# Substitutions in a nanobody against a YgiT-type zinc finger protein

Our target was a YgiT-type zinc finger domain-containing protein from Chloroflexota.

Target sequence: MKCDTCGGNLANKEVTYRIELDGRLIVVENVPARVSSQCGETYFSGPTVERIQKTAWDQQAPSRIIETAVFDFANT

Starting nanobody, numbered sequentially rather than by an antibody scheme: QVQLVESGGGLVQAGGSLRLSCAASGLTFSTYSFGWFRQAPGKEREFVAAIYFVGIKEYADSVKGRFTISRDNSKNTQYLQMNSLKPEDTAVYYCAAVDRGYLMRPGNVLYWGQGTQVTVSS

A model of the two together, with the target as the first chain:
């Protein structure tokens, strides 16, 4: 109902969650969340957390693969 | 043999801060999720905080905004920063580990620490 951090209203929306795991970037799109309209804090339900975790661990049948540029600060 | 060893407990005045540490050995740290439970005398053990291997954090309502959980995979250690402590936070704090894919719930905990006492005086 209300954000525990700022007291603002929470809105139901879908978010993109990004995970760095063992040197790999995993992106989970369209994740149901409750997001504070005031501070942007994001809350996930227990079942949603379980699904995020299983997706990150199994990594089977991704919808697509993205390429991400990597720069070494020492070479910039 | 898996071990979870808590440290950082002690006596502190209300409004003060403590940082608890939980060092883990005998497991592949990056594949576990970690958390904290606490138990005051005469009360049931209650959830305090969790940090999942995917980076999601979860907090009990009674500690939100005051406690921060974190992990350092390079040191095989998780931490609980406790700020704005209240007498009601007095308890034995237990480090907990769950296998990947599980929520931090008592029935899912694979390994418990032995506990560290936190006492908050008024």
């Amino acid at each position: 109902m209300k954000c525990d951090t700022c007291g603002g209203n929470l809105a139901n929306k879908e978010v993109t969650y990004r995970i760095e795991l063992d040197g790999r970037l995993i992106v989970v799109e369209n994740v149901p969340a409750r997001v504070s309209s005031q501070c942007g804090e994001t809350y996930f339900s227990g079942p949603t957390v379980e699904r995020i975790q299983k997706t990150a661990w199994d990594q089977q049948a991704p919808s697509r693969i993205i390429e991400t540029a990597v720069f070494d600060f020492a070479n910039t | 043999q898996v071990q979870l060893v808590e440290s950082g407990g002690g006596l502190v005045q209300a409004g003060g801060s403590l940082r608890l540490s939980c060092a883990a050995s005998g497991l592949t740290f990056s594949t576990y999720s970690f958390g904290w439970f606490r138990q005051a005398p005469g009360k049931e053990r209650e959830f305090v905080a969790a940090i999942y291997f995917v980076g999601i954090k979860e907090y009990a309502d009674s500690v939100k905004g005051r406690f921060t959980i974190s992990r350092d995979n390079s040191k095989n250690t998780q931490y609980l920063q406790m700020n704005s402590l209240k007498p009601e936070d007095t308890a034995v704090y237990y480090c907990a580990a769950v296998d990947r894919g599980y929520l931090m719930r008592p029935g899912n905990v694979l390994y418990w620490g032995q506990g560290t006492q936190v006492t908050v005086s008024s």

All structures and effects on binding here were computed by a prediction model, not measured in a laboratory.

## Candidate 1

We began by changing the nanobody's threonine 31 to tyrosine in CDR1 and valine 54 to tyrosine in CDR2. The pair was predicted to be strongly deleterious, with no reliable binding pose. Thr31 had lacked steady contacts, but Val54 had nestled against target Ile19, Ile52 and Gln53, where a large ring may not have fitted.

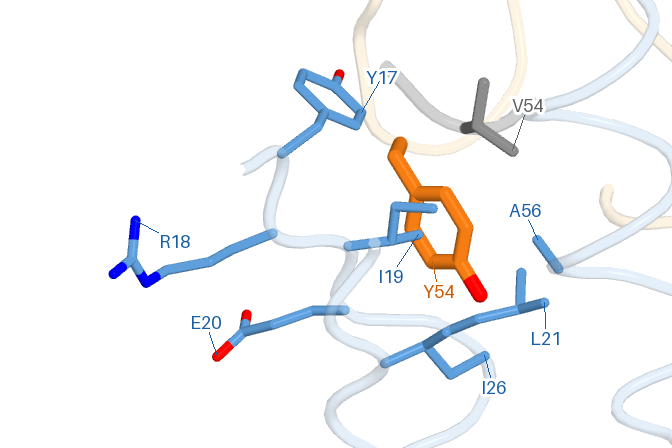
Valine 54 (gray) to tyrosine (orange), overlaid on the earlier pose, with target residues including Tyr17 and Ile19 in blue. In every panel, a dashed line is a polar contact in that particular model; a bond that most other predictions lack is treated as absent in the text.

## Candidate 2

Changing glycine 55 to tyrosine in CDR2 and arginine 100 to methionine in CDR3 was computed to be highly unfavorable. Gly55 had only grazed target Tyr17, while Arg100 had rested on target Trp57. The nanobody could no longer be placed confidently, leaving the cause unclear.

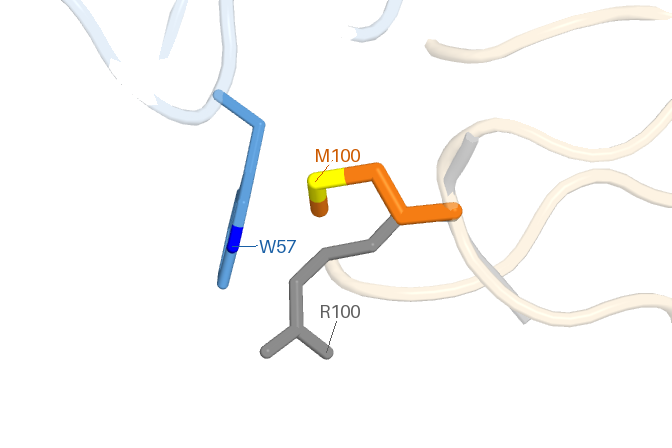
Arginine 100 to methionine, overlaid on the earlier pose beside target Trp57.

## Candidate 3

Next came phenylalanine 53 to leucine in CDR2 and glycine 101 to glutamine in CDR3, together predicted to be neutral. Phe53 had touched target Leu21, Gln53 and Trp57; the smaller leucine kept only Trp57. Binder Ser33 and Tyr52 also lost their contacts with Gln53.

In exchange, Gln101 packed against Trp57 and made a backbone hydrogen bond to Gln53, while binder Arg100 gained one to Trp57. Gains and losses may have cancelled, and we kept the starting design.

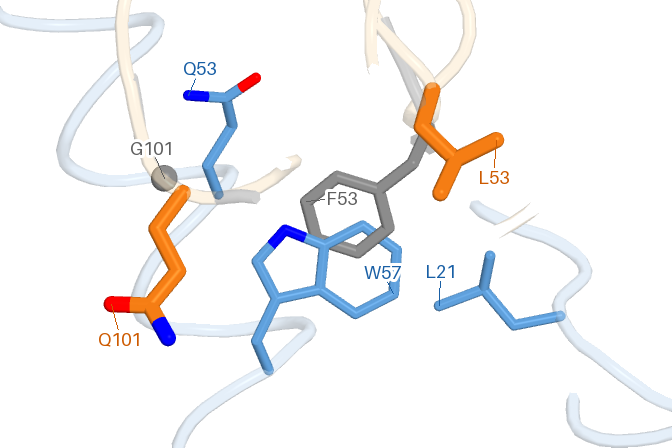
Phenylalanine 53 to leucine and glycine 101 to glutamine, with target Leu21, Gln53 and Trp57.

## Candidate 4

Phenylalanine 53 to asparagine, with leucine 103 to threonine in CDR3, was predicted to be severely deleterious. Leu103 had covered Gly46, Val49 and Glu50 on the target's helical surface. No dependable pose emerged, plausibly because both substitutions traded hydrophobic packing for smaller, polar groups.

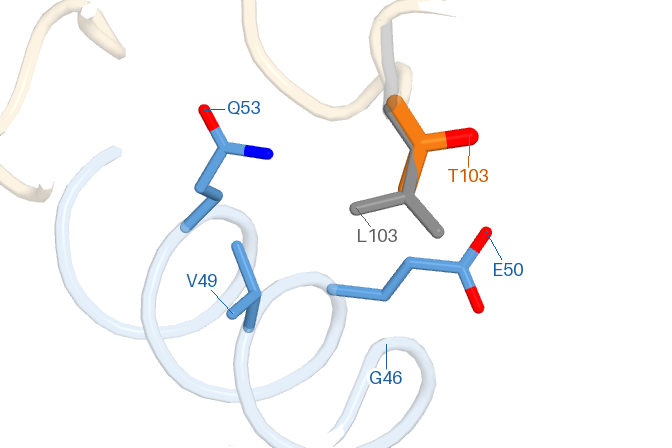
Leucine 103 to threonine, overlaid on the earlier pose near target Gly46, Val49 and Glu50.

## Candidate 5

Within CDR3, tyrosine 102 to arginine and leucine 103 to glycine were computed to be very unfavorable together. Tyr102 had merely brushed target Gln53. Removing leucine's packing and loosening the loop seemed the likelier problem, although the new pose was too uncertain to tell.

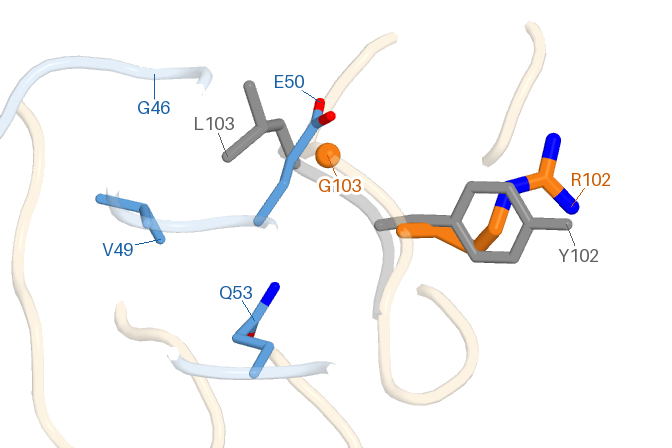
Tyrosine 102 to arginine and leucine 103 to glycine, with target Gly46, Val49, Glu50 and Gln53.

## Candidate 6

For phenylalanine 53 to asparagine with arginine 100 to leucine, the predicted effect was strongly deleterious. Both original side chains had leaned on target Trp57. Their flat groups suit an indole ring, so losing them may explain why no convincing complex emerged.

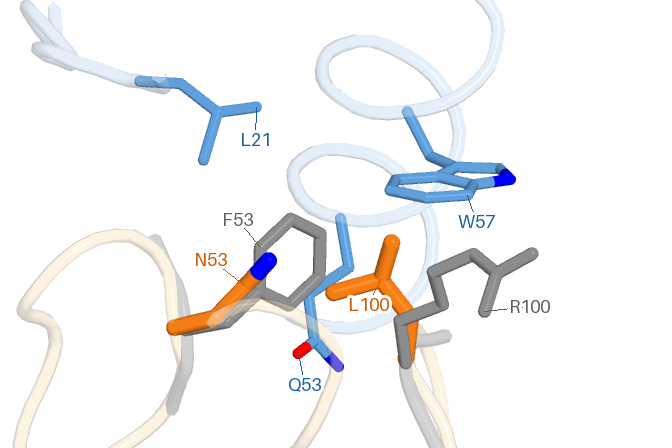
Phenylalanine 53 to asparagine and arginine 100 to leucine, overlaid on the earlier pose near target Trp57.

## Candidate 7

What about valine 54 to leucine and tyrosine 102 to phenylalanine? This combination was computed to be highly unfavorable, with no trustworthy pose. Both substitutions were conservative and Tyr102 had made little contact, suggesting that the space beside target Ile19 and Ile52 was sensitive to shape.

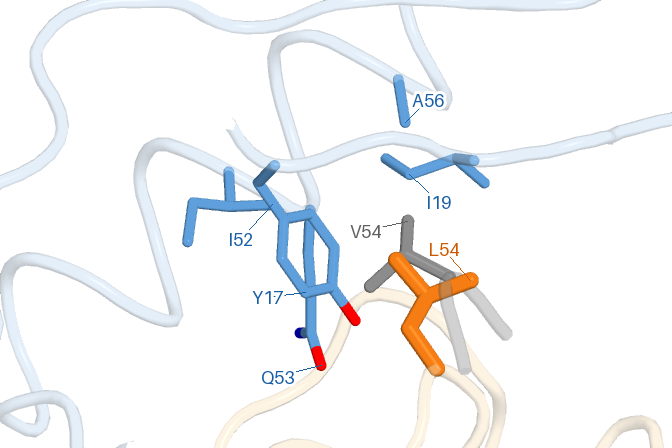
Valine 54 to leucine, with target Tyr17, Ile19, Ile52 and Gln53.

## Candidate 8

Changing phenylalanine 53 to serine and arginine 100 to valine was predicted to be severely deleterious. The binding geometry became uncertain; these shorter side chains probably could not cover target Trp57 as the originals had.

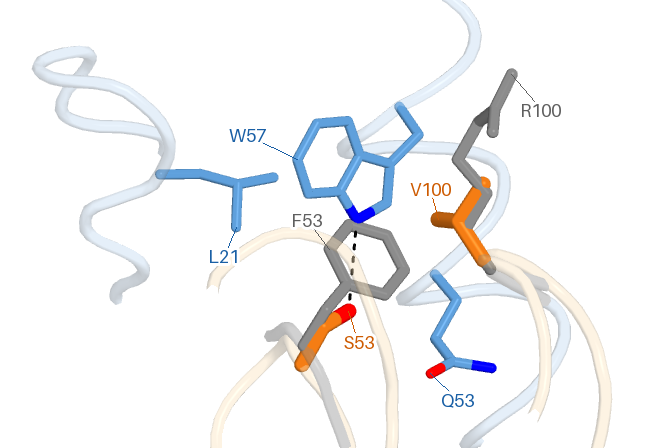
Phenylalanine 53 to serine and arginine 100 to valine, with target Leu21, Gln53 and Trp57.

## Candidate 9

Glycine 55 to alanine, paired with tyrosine 102 to histidine, was computed to be unfavorable and gave no reliable pose. The originals' faint contacts with target Tyr17 and Gln53 did not explain this. Perhaps CDR2 needed glycine's backbone freedom.

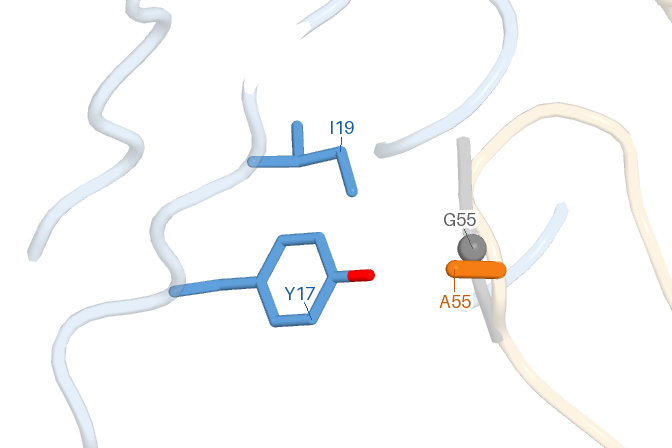
Glycine 55 to alanine, with target Tyr17 and Ile19.

## Candidate 10

We then changed phenylalanine 53 to serine and valine 54 to tyrosine, a pair predicted to be strongly deleterious. No credible placement emerged. Serine may have given up packing against target Leu21 and Trp57, while tyrosine crowded target Ile19.

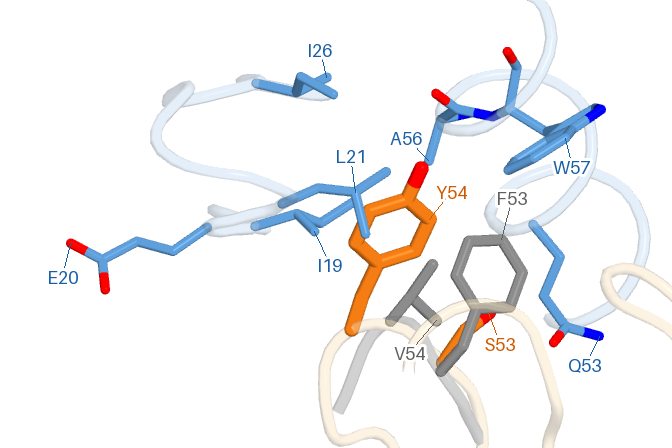
Phenylalanine 53 to serine and valine 54 to tyrosine, overlaid on the earlier pose near target Ile19, Leu21 and Trp57.

## Candidate 11

With phenylalanine 53 to threonine and arginine 100 to tyrosine, the computed result was very unfavorable. The pose was unresolved, so a ring at 100 apparently could not make up for the original packing around target Trp57.

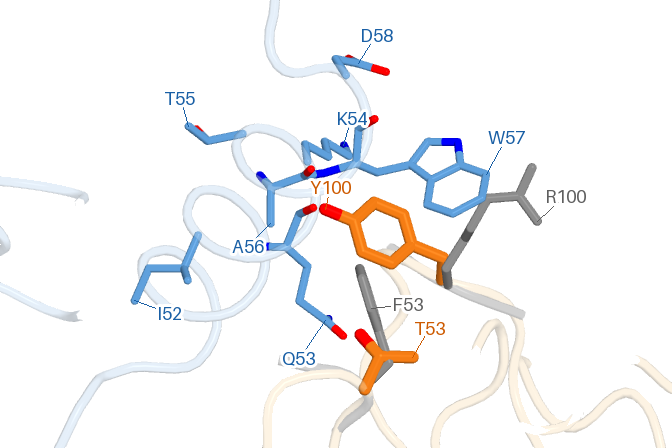
Phenylalanine 53 to threonine and arginine 100 to tyrosine, overlaid on the earlier pose near target Gln53 and Trp57.

## Candidate 12

Phenylalanine 53 to tyrosine plus arginine 100 to tyrosine was predicted to be severely deleterious. Two bulky rings may have competed for room at target Trp57, but without a dependable pose we could blame neither. The starting nanobody remained the best design so far.

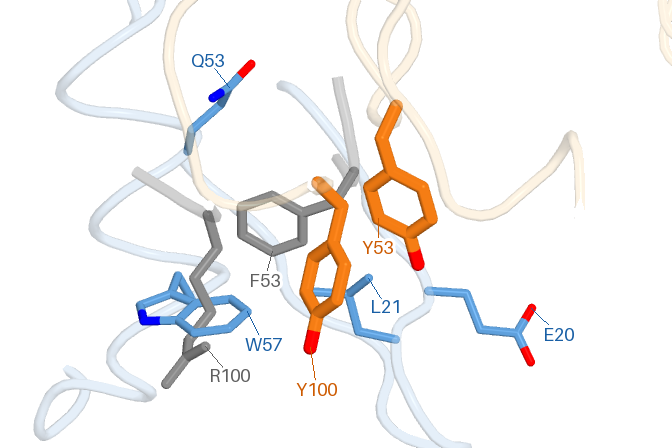
Phenylalanine 53 and arginine 100 each to tyrosine, with target Leu21, Gln53 and Trp57.

## Candidate 13

Changing glycine 101 to tyrosine and tyrosine 102 to serine was predicted to be beneficial. Both positions had scarcely reached the target. Now Tyr101 lay against target Lys54 and Trp57 and hydrogen-bonded to Asp58, while binder Ser102 and Arg100 made backbone hydrogen bonds to target Gln53.

Tyrosine's ring and hydroxyl plausibly suited this partly aromatic, partly charged patch, and serine may have let the loop settle. We carried both forward.

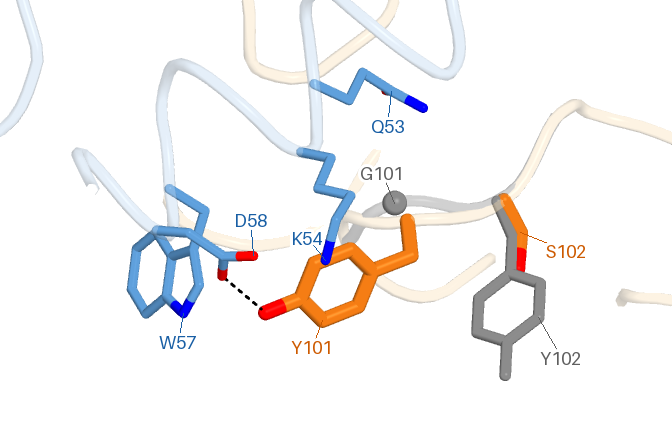
Glycine 101 to tyrosine and tyrosine 102 to serine, with target Gln53, Lys54, Trp57 and Asp58.

## Candidate 14

Against the new best design so far, tyrosine 52 to tryptophan in CDR2 with arginine 100 to lysine was computed to be highly unfavorable. The pose became uncertain. Tryptophan may have overfilled Tyr52's place against target Val49 and Gln53, while lysine kept arginine's charge without its flat end.

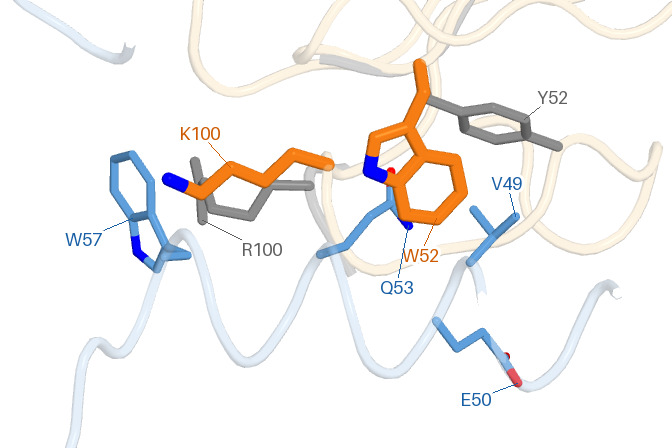
Tyrosine 52 to tryptophan and arginine 100 to lysine, overlaid on the earlier pose near target Val49, Gln53 and Trp57.

## Candidate 15

Glycine 55 to methionine and arginine 100 to methionine were jointly predicted to be strongly deleterious, with no convincing pose. As in candidate 2, we could not separate added bulk near target Tyr17 from altered packing on target Trp57.

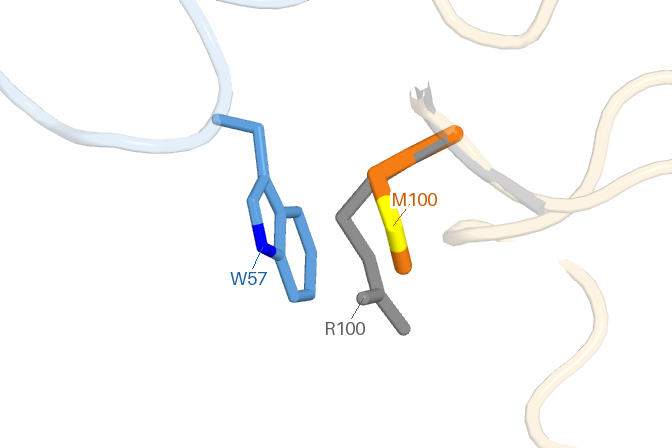
Arginine 100 to methionine, with target Trp57.

## Candidate 16

Phenylalanine 53 to leucine, this time with arginine 100 to serine, was computed to be very unfavorable. Both still touched target Trp57, but leucine again lost target Leu21 and Gln53. Binder Thr31 lost its packing on Trp57, and Ser33 its hydrogen bond to Gln53. A new backbone hydrogen bond between binder Tyr101 and Gln53 apparently could not compensate.

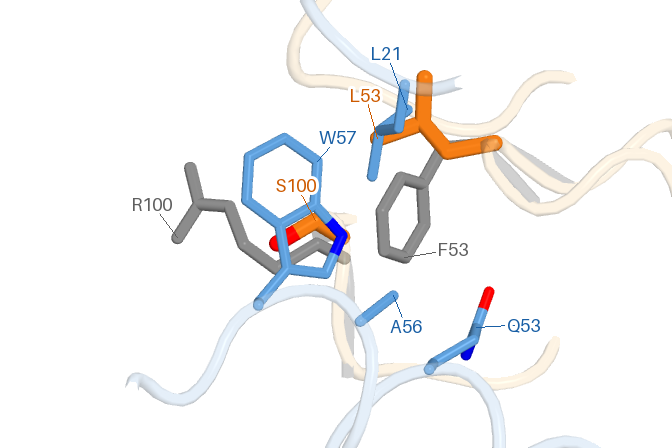
Phenylalanine 53 to leucine and arginine 100 to serine, with target Leu21, Gln53 and Trp57.

## Candidate 17

For tyrosine 52 to phenylalanine with tyrosine 101 to proline, the predicted effect was deleterious. Phe52 preserved the packing on target Val49 and Gln53. Pro101 made a backbone hydrogen bond to Gln53 but gave up target Lys54, Trp57 and Asp58. That loss probably outweighed the gains, which included a hydrogen bond between binder Ser30 and target Asp22.

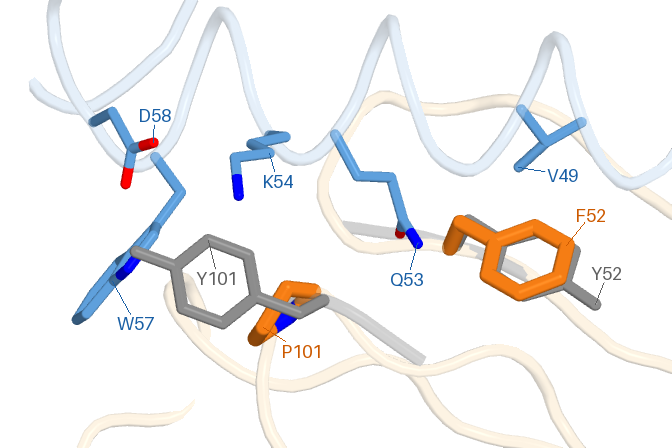
Tyrosine 52 to phenylalanine and tyrosine 101 to proline, with target Val49, Lys54, Trp57 and Asp58.

## Candidate 18

Phenylalanine 53 to tyrosine with arginine 100 to histidine was predicted to be strongly beneficial. Tyr53 retained the packing on target Leu21, Gln53 and Trp57, and added hydrogen bonds to the backbone of Gln53 and Trp57. His100 lost arginine's backbone bond to Gln53, but both packed against and hydrogen-bonded to Trp57. We kept the pair.

Recall that candidate 12 also carried Tyr53. The more compact histidine may have been a better partner, although positions 101 and 102 differed too.

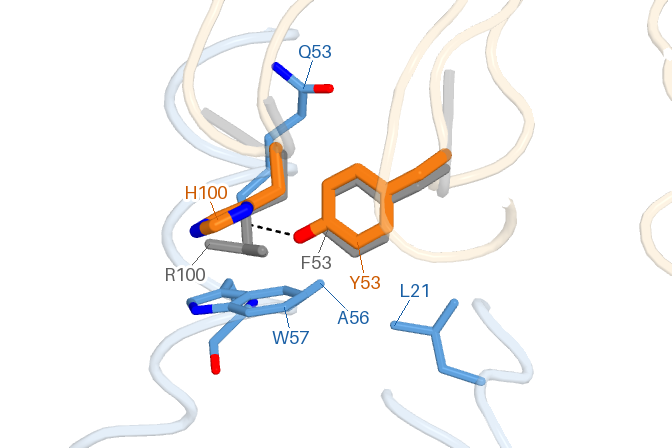
Phenylalanine 53 to tyrosine and arginine 100 to histidine, with target Leu21, Gln53, Ala56 and Trp57.

## What the predictions favored

Candidate 18, carrying Tyr53, His100, Tyr101 and Ser102, was the best overall. It was computed to be far more favorable than the start, with a confidently modelled interface.

Final sequence: QVQLVESGGGLVQAGGSLRLSCAASGLTFSTYSFGWFRQAPGKEREFVAAIYYVGIKEYADSVKGRFTISRDNSKNTQYLQMNSLKPEDTAVYYCAAVDHYSLMRPGNVLYWGQGTQVTVSS

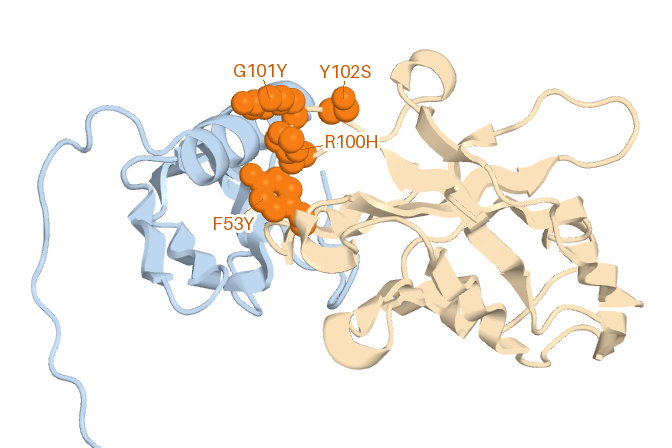
The final complex, with the target pale blue, the binder pale orange and substituted side chains as orange spheres.

So what did this target want? Around its helical Gln53 and Trp57, the predictions favored rings that could both pack and hydrogen-bond: binder Tyr53, His100 and Tyr101, alongside a small Ser102. These arrived in pairs, so none earned sole credit.

The favored design also kept hydrophobic Val54 and Ile56 by the target's Tyr17 and Ile52, and Tyr52 and Leu103 over its Val49. Binder Ser33 hydrogen-bonded to target Gln53, and framework Lys64 formed a salt bridge with target Asp4.

As for what to avoid, the predictions disfavored pairs that enlarged binder positions 52, 54 or 55, shortened Leu103, or put a small polar residue at 53. Every tested replacement at 100 except histidine also belonged to a disfavored pair.